Side-chain swaps in an antibody Fv designed against a DUF6894 protein

The target was a DUF6894 domain-containing protein from Methylobacterium.

Target sequence: MARYRFHATNGYAFVLDAVGRDVRRPERLTRRAVEVAESVMEELDDQEDWSEWSVTVHDLSGRRVLVQPFVSRAGGASQAA

Starting Fv, with the heavy and light chains each numbered sequentially: VH: QVQLQESGPGLVKPSETLSLTCTVSGFSYKGDSLHWVRQAPGKGLEWLGVIFSGGGKFYNTPFTSRLTISVDTSKNQFSLKLSSVTAADTAVYYCARHNVRLRDHWGQGTLVTVSS VL: EIVLTQSPDFQSVTPKEKVTITCRASQSVVYFLHWYQQKPDQSPKLLIKHASKLASGIPSRFSGSGSGTDFTLTINSLEAEDAATYYCQQFFDMTVTFGQGTKLEIK

In silico complex, binder last:
């Protein structure tokens, strides 16, 4: 189990995760990133286009380990940092 | 239409604090990030720092001990203080706004000269 | 820190020619790489966002490509008003870096 930060961004604006989340297994990171994206889309419900947004996942040293686009893609692929 | 206007003194003495304000008109402070960027005469762009909606701040590493940025949302003002300035801090200073819809607005820039 | 290195630093070009400018990142920025144009005594202007997407109001002769660490800005038929300094910029890890700039001059 390790702690990660799940930020959301469109490359110009960020929704910062100041607290972080514990994730038991690294393969769960994509699922957690999708949950964060859904939460951000609910919170910022006045946005019309999420196609430019991604969740960036960082370990506590600040190293980026995953980039997950908000817009679903065939195959569910995520980009490693 | 969003407009940004930098203001502050054009001349600052060495060792003193450079203080600038950016007034952002026509803007809602929801989802935006506000940046300070500078450009020394004849040189490239150098990013100084950002404040995000919600208050998170990040500074360029060389400036972390000297730079403070802040926002007053009731006045639509975005401020920079850079302490202990030297001639190397002479530059045109820009404020910039990046919003959630990938729109990019820059002020006209203000020259600050550090000289005795 | 993510360092962006552009090539070339300077290029003298003839109108209607194709111009290619490159930007190399010291670590992956995925696609969060942007291109700016700056003319003398003006503020920077966004040209390309997310490596390949044209910003609003930018002529179609500008295009961008790349991902990860290697990025290219292309001007397909240079016009005289394209004489400017061009910067790549990343904004990926809550911080920003700019490339050192590429100055294009006509003739």

All structures and changes in binding described here were computed, and none was measured.

Design 1. Heavy L102K in CDR-H3 was combined with light F91H in CDR-L3. The starting Fv could not be placed reliably on the target, so neither old residue had assignable contacts. The pair was predicted to destabilize the complex and was dropped. The placement remained uncertain, leaving no structural explanation.

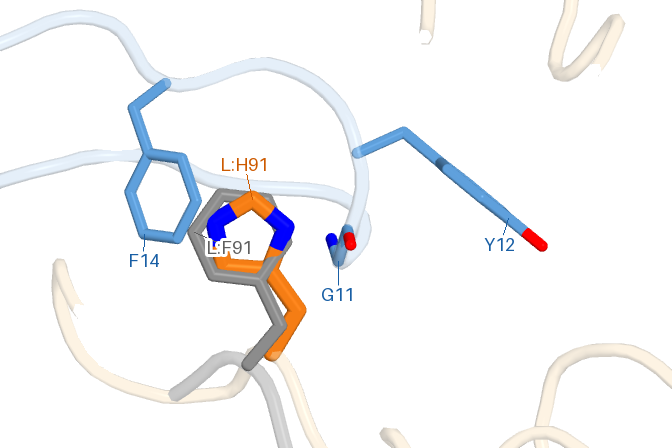
Light F91H near target G11, Y12 and F14, with the old side chain gray, the new one orange and target residues blue. Dashes in these pictures mark polar contacts in a single prediction; a bond that most other predictions lack is treated as absent in the text.

Design 2. Heavy L102N and light Y31L (CDR-L1) were made in the starting Fv, where the old contacts were again unknown. The predicted effect was neutral, and neither swap was kept. Heavy N102 hydrogen-bonded to target N10 and E52, while light L31 found no lasting partner. These polar contacts brought no evident net benefit.

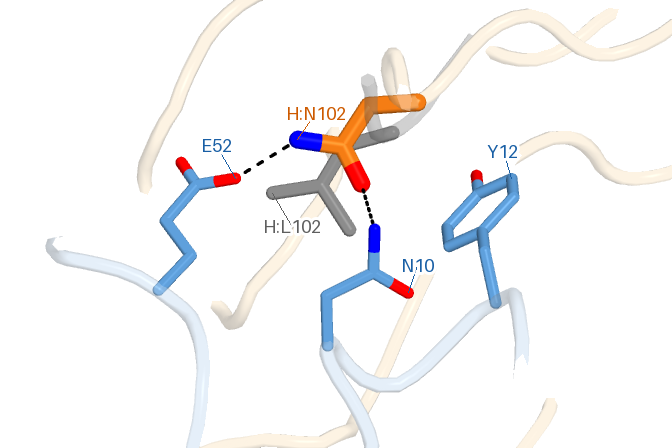
Heavy L102N with target N10, Y12 and E52.

Design 3. Heavy H98T (CDR-H3) and light F92A (CDR-L3) shrank two ring-bearing side chains whose starting contacts were undefined. The modelled interface improved, and this became the working design. Heavy T98 lay against target Y12 and hydrogen-bonded to its backbone, while light A92 grazed target F14 and R64. The hydrogen bond, the reduced bulk or both may have helped the loops settle.

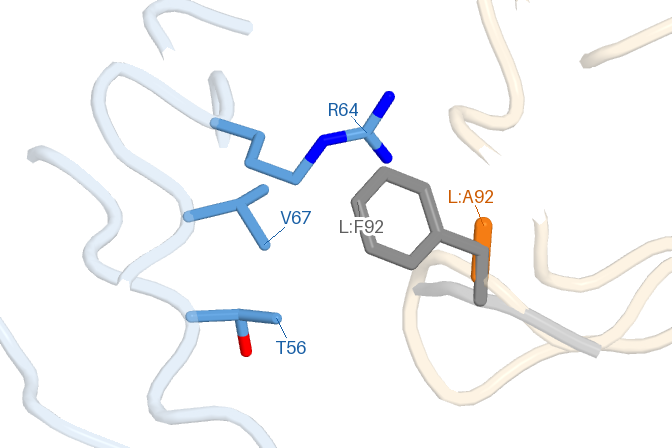
Light F92A with target T56, R64 and V67.

Design 4. Heavy F58L (CDR-H2) replaced a ring that rested on target L16, and heavy D104E (CDR-H3) lengthened an acid in marginal contact with target Y12. The predicted effect was negative, so design 3 was retained. The Fv no longer had a dependable orientation. Loss of aromatic packing was a possible cause, but the swaps were not tested separately.

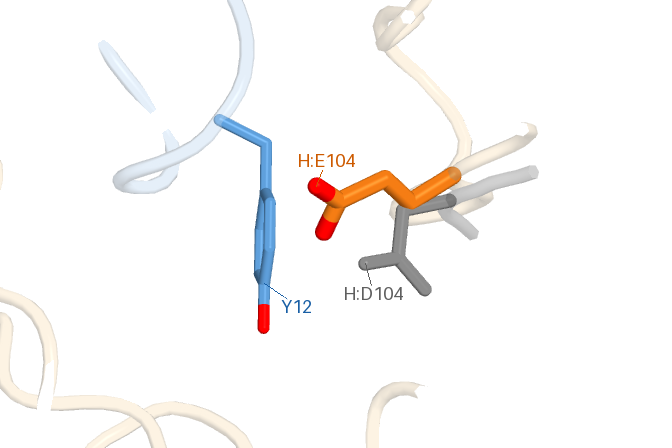
Heavy D104E beside target Y12.

Design 5. The swaps were light V30T (CDR-L1) and light D93V (CDR-L3). The valine had brushed target R64, V67 and Q79, and the aspartate had formed a salt bridge with target R64. Together they were predicted to destabilize the complex severely and were discarded. No reliable binding mode remained. Removing the arginine's charge partner was a plausible reason, although light V30T may have contributed.

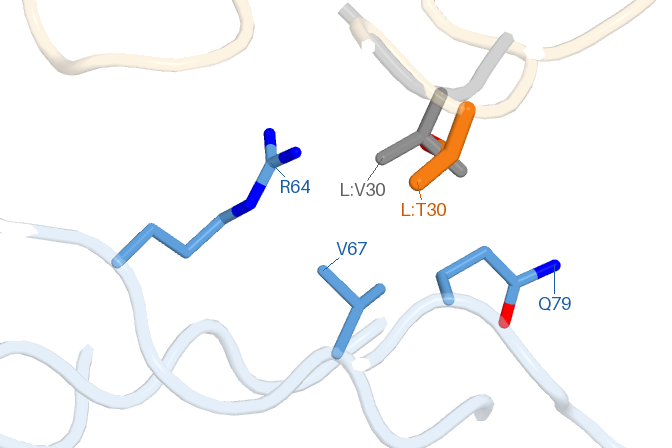
Light V30T with target R64, V67 and Q79.

Design 6. Heavy G31D and S33N, both in CDR-H1, accompanied light A92M. Heavy G31 had skimmed target A13, heavy S33 had hydrogen-bonded to the target Y12 backbone, and light A92 had grazed target F14 and R64. The set was predicted to stabilize the complex and was carried forward. Heavy N33 leaned on target A13 and bonded to the F14 backbone, whereas heavy D31 made no persistent contact. Light M92 packed against target R64, and light V30 against target V67. Longer side chains at heavy 33 and light 92 probably reached the surface better, offsetting the packing lost by heavy V100 on target Q47 and heavy L102 on target E52.

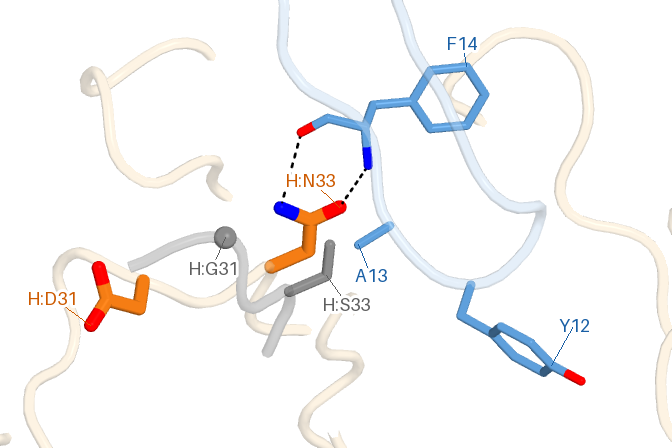
Heavy S33N and G31D with target Y12, A13 and F14.

Design 7. Heavy N33L was paired with light H34K (CDR-L1). The asparagine had contacted target A13 and hydrogen-bonded to the F14 backbone; the histidine had contacted target Y12 and bonded to the G11 backbone. Predicted stability was essentially unchanged, and design 6 stayed in place. Both new residues kept the packing without the hydrogen bonds, and light Y31 gained contact with target E52. Those bonds were apparently dispensable or compensated by packing.

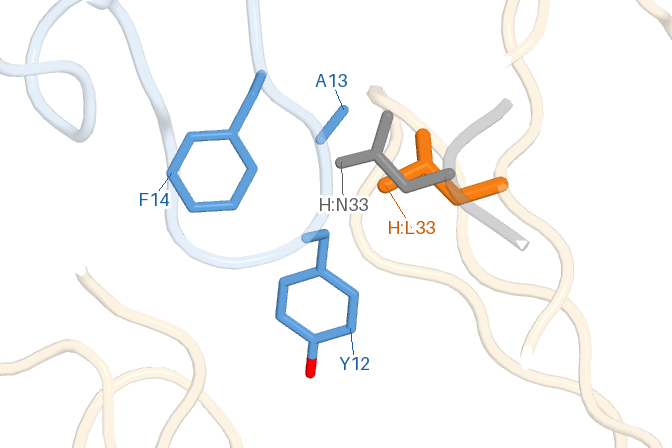
Heavy N33L beside target Y12, A13 and F14.

Design 8. The single swap light F32Y added a hydroxyl to a CDR-L1 ring that lay across target T9, N10, G11 and S54. Its predicted effect was positive, and it entered the working design. The tyrosine still covered target T9, N10 and G11, and now hydrogen-bonded to the S54 side chain and the backbone of target E52 and S54. The hydroxyl most likely satisfied polar groups at the rim of a site already suited to a ring.

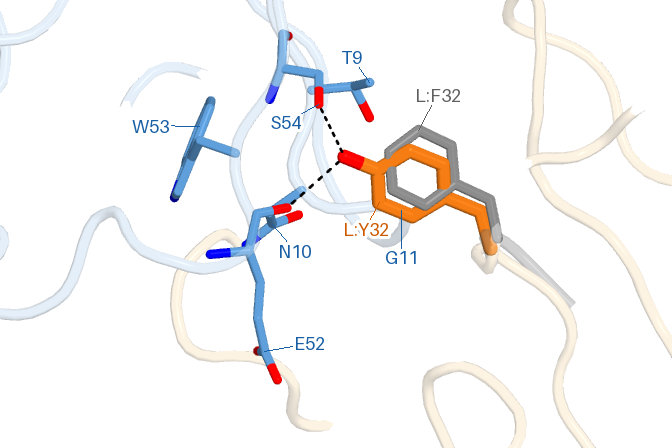
Light F32Y among target T9, N10, G11, E52, W53 and S54.

Design 9. Heavy F58L was combined with light S28M and Y32L in CDR-L1. Heavy F58 had only faintly contacted target L16, the light S28 backbone had bonded to target R64, and light Y32 had bridged target T9–G11, E52 and S54. The modelled interface deteriorated sharply, and the swaps were rejected. The Fv's position became uncertain. Losing the tyrosine's ring and hydroxyl was a likely contributor, given design 8, though the other swaps could not be excluded.

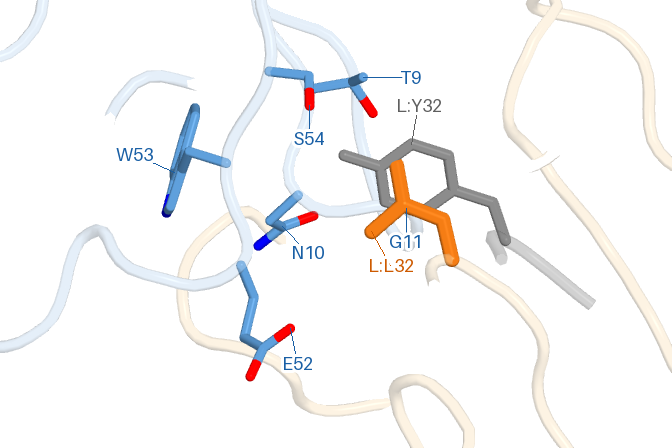
Light Y32L with target T9–G11 and E52–S54.

Design 10. Light Y31D replaced a residue at the fringe of target S51 and E52. Light D93E extended the acid that sat against target H58 and paired with R64. These swaps were predicted to destabilize the complex, and design 8 remained the working design. Light E93 kept the salt bridge but packed against target R64 instead of H58. Light D31 had no consistent partner, although light Y32 gained packing with target E52. The longer acid may have fitted less well, or light D31 may have been repelled by target E52.

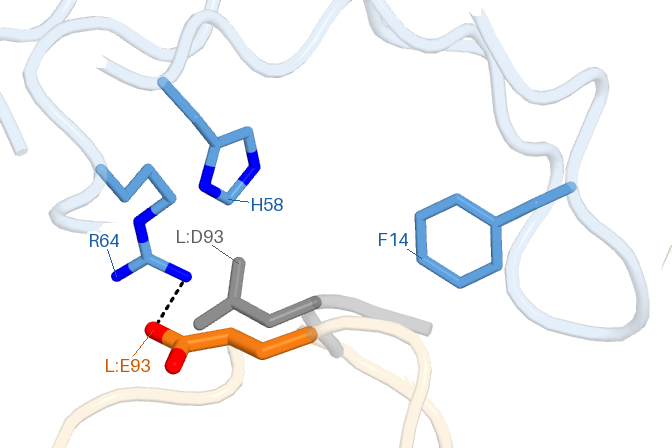
Light D93E with target F14, H58 and R64.

Design 11. Heavy D104H changed a residue that by now lay against target Y12, and light M94P (CDR-L3) changed one that covered target H7, F14 and L16. The modelled interface improved, and both were adopted. Each new residue kept the same partners. Light F91 gained packing with target A13 and lost it with G11, light D93 gained it with target R64, and light Y32 lost it with target T9. These shifts did not clearly explain the gain. Proline may have stiffened its loop, or histidine may have suited the target tyrosine better than an acid did.

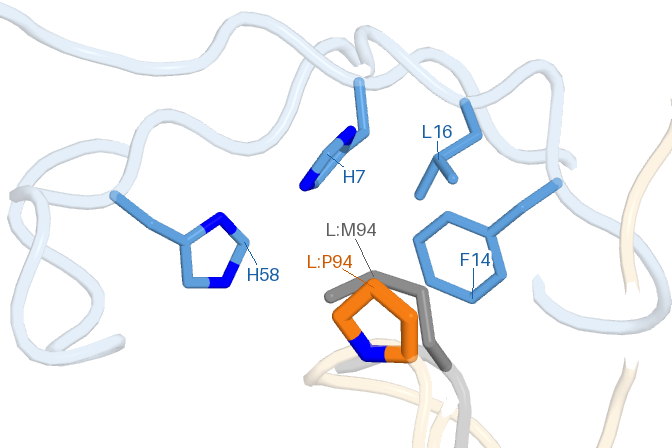
Light M94P with target H7, F14, L16 and H58.

Design 12. Heavy F52E (CDR-H2) and heavy L102G were introduced together. The phenylalanine had rested on target F14 and L16, and the leucine on target N10 and Y12. The predicted effect was positive, giving a new working design. Heavy E52 ran along target V15 and L16 and hydrogen-bonded to the L16 backbone, while heavy G102 scarcely reached target Y12. Heavy F58 picked up target H7, and heavy V100 regained target Q47. Against this, heavy D31 approached the like-charged target D46, and some light-chain contacts with target S51, R64 and L16 lapsed. The glutamate may have satisfied an exposed backbone amide, or the glycine may have let CDR-H3 settle.

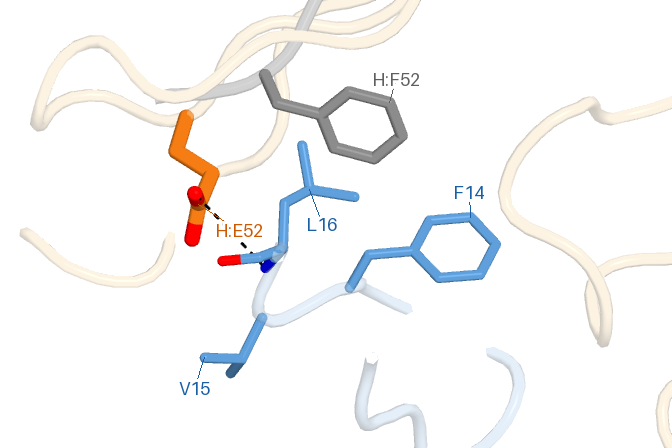
Heavy F52E beside target F14, V15 and L16.

Design 13. Heavy E52L replaced the glutamate lying along target V15 and L16, and light V96M (CDR-L3) enlarged a residue touching target F14. The modelled interface deteriorated, so neither was kept. Heavy L52 contacted target F14 and L16 without the backbone bond, and light M96 had no steady partner. Nearby gains, including a bond from heavy S53 to the target F14 backbone, came with lost packing at target H7, T9 and Q47. The result was consistent with a polar preference at heavy 52, a poor fit for methionine at light 96, or both.

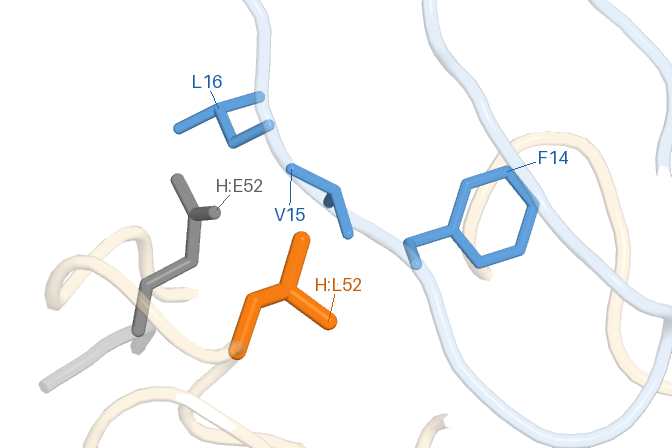
Heavy E52L with target F14, V15 and L16.

Design 14. The swaps were heavy R101L (CDR-H3), light H50T (CDR-L2) and light F91Y. The arginine had formed a salt bridge with target D46. The histidine had packed against and hydrogen-bonded to target Y12 and E52, also bonding to the N10 backbone, and the phenylalanine had spanned target G11–F14. The predicted effect was strongly negative, and design 12 was retained. Heavy L101 disengaged, light T50 held only target Y12, and light Y91 lost target A13 while its backbone bonded to target T9. Heavy F58 also left target H7 and L16. Dismantling the salt bridge and the histidine's network probably mattered, but no swap was isolated.

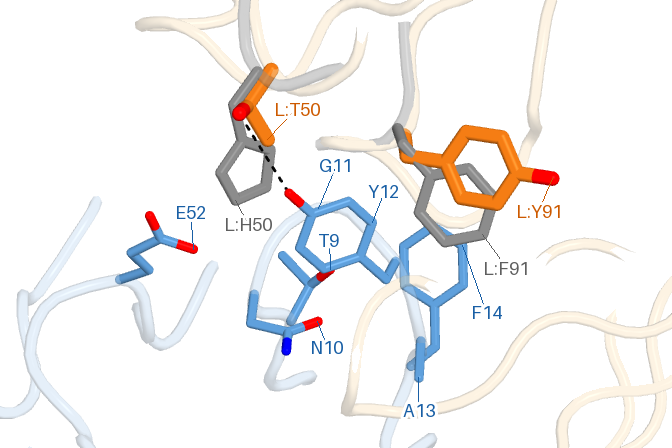
Light F91Y and H50T with target T9–F14 and E52.

Design 15. Heavy G102S added a small side chain where glycine had scarcely reached target Y12. The modelled interface neither improved nor deteriorated appreciably, and the swap was not adopted. The serine packed against target Y12 and light P94 regained target L16, but heavy E52 lost target V15 and light Y32 lost target T9. The gains and losses seemed to cancel.

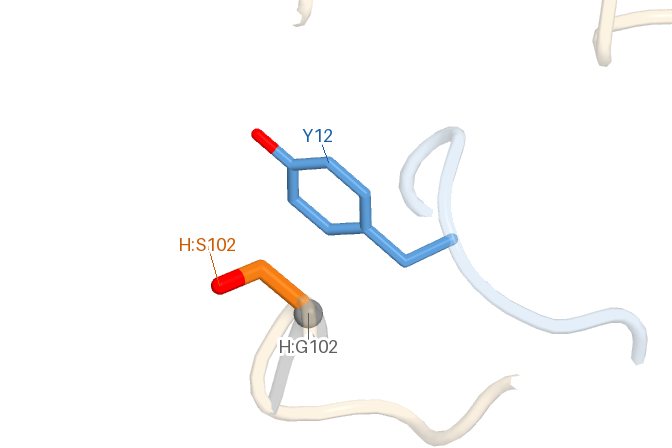
Heavy G102S beside target Y12.

Design 12 was the best overall and was predicted to form a far more stable complex than the starting Fv, with a confidently modelled interface. It carried heavy G31D, S33N, F52E, H98T, L102G and D104H, and light F32Y, F92M and M94P.

Final sequence: VH: QVQLQESGPGLVKPSETLSLTCTVSGFSYKDDNLHWVRQAPGKGLEWLGVIESGGGKFYNTPFTSRLTISVDTSKNQFSLKLSSVTAADTAVYYCARTNVRGRHHWGQGTLVTVSS VL: EIVLTQSPDFQSVTPKEKVTITCRASQSVVYYLHWYQQKPDQSPKLLIKHASKLASGIPSRFSGSGSGTDFTLTINSLEAEDAATYYCQQFMDPTVTFGQGTKLEIK

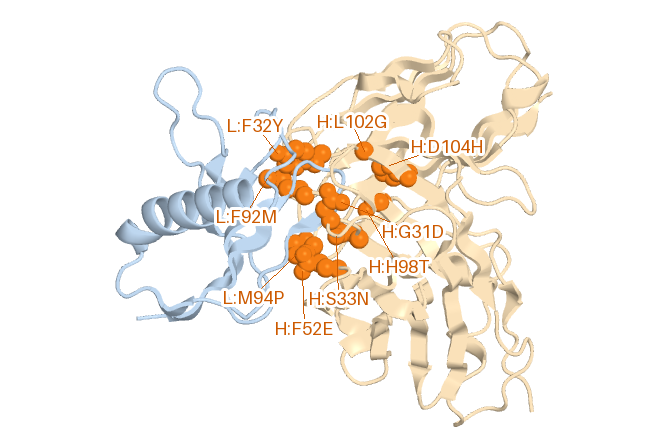
The whole final complex, with the target pale blue, the binder pale orange and side chains that differ from the start as orange spheres.

The predictions favored a binder that covered target H7–L16 with rings and compact nonpolar groups while hydrogen-bonding to its exposed backbone. Tyrosine at light 32 had the clearest support, as the only improvement made in isolation. In the final model, light F91, P94 and V96 gathered around target F14, light H34 and H50 and heavy T98 held target Y12, and heavy F58 covered target H7 and L16. Polar heavy N33 and E52 reached the target backbone. Complementary charges flanked this core: heavy R101 met target D46, light K53 met target E52, and the short acid light D93 met target R64, with light M92 packed alongside.

The predictions disfavored designs that removed the charge at light 93 or heavy 101, lengthened light 93 or 96, put leucine at light 32, heavy 52 or heavy 58, or replaced light H50 or F91. Each of these cautions rested on combined swaps. Heavy 102 appeared to tolerate a range of uncharged residues, and new contacts there did not by themselves improve predicted binding.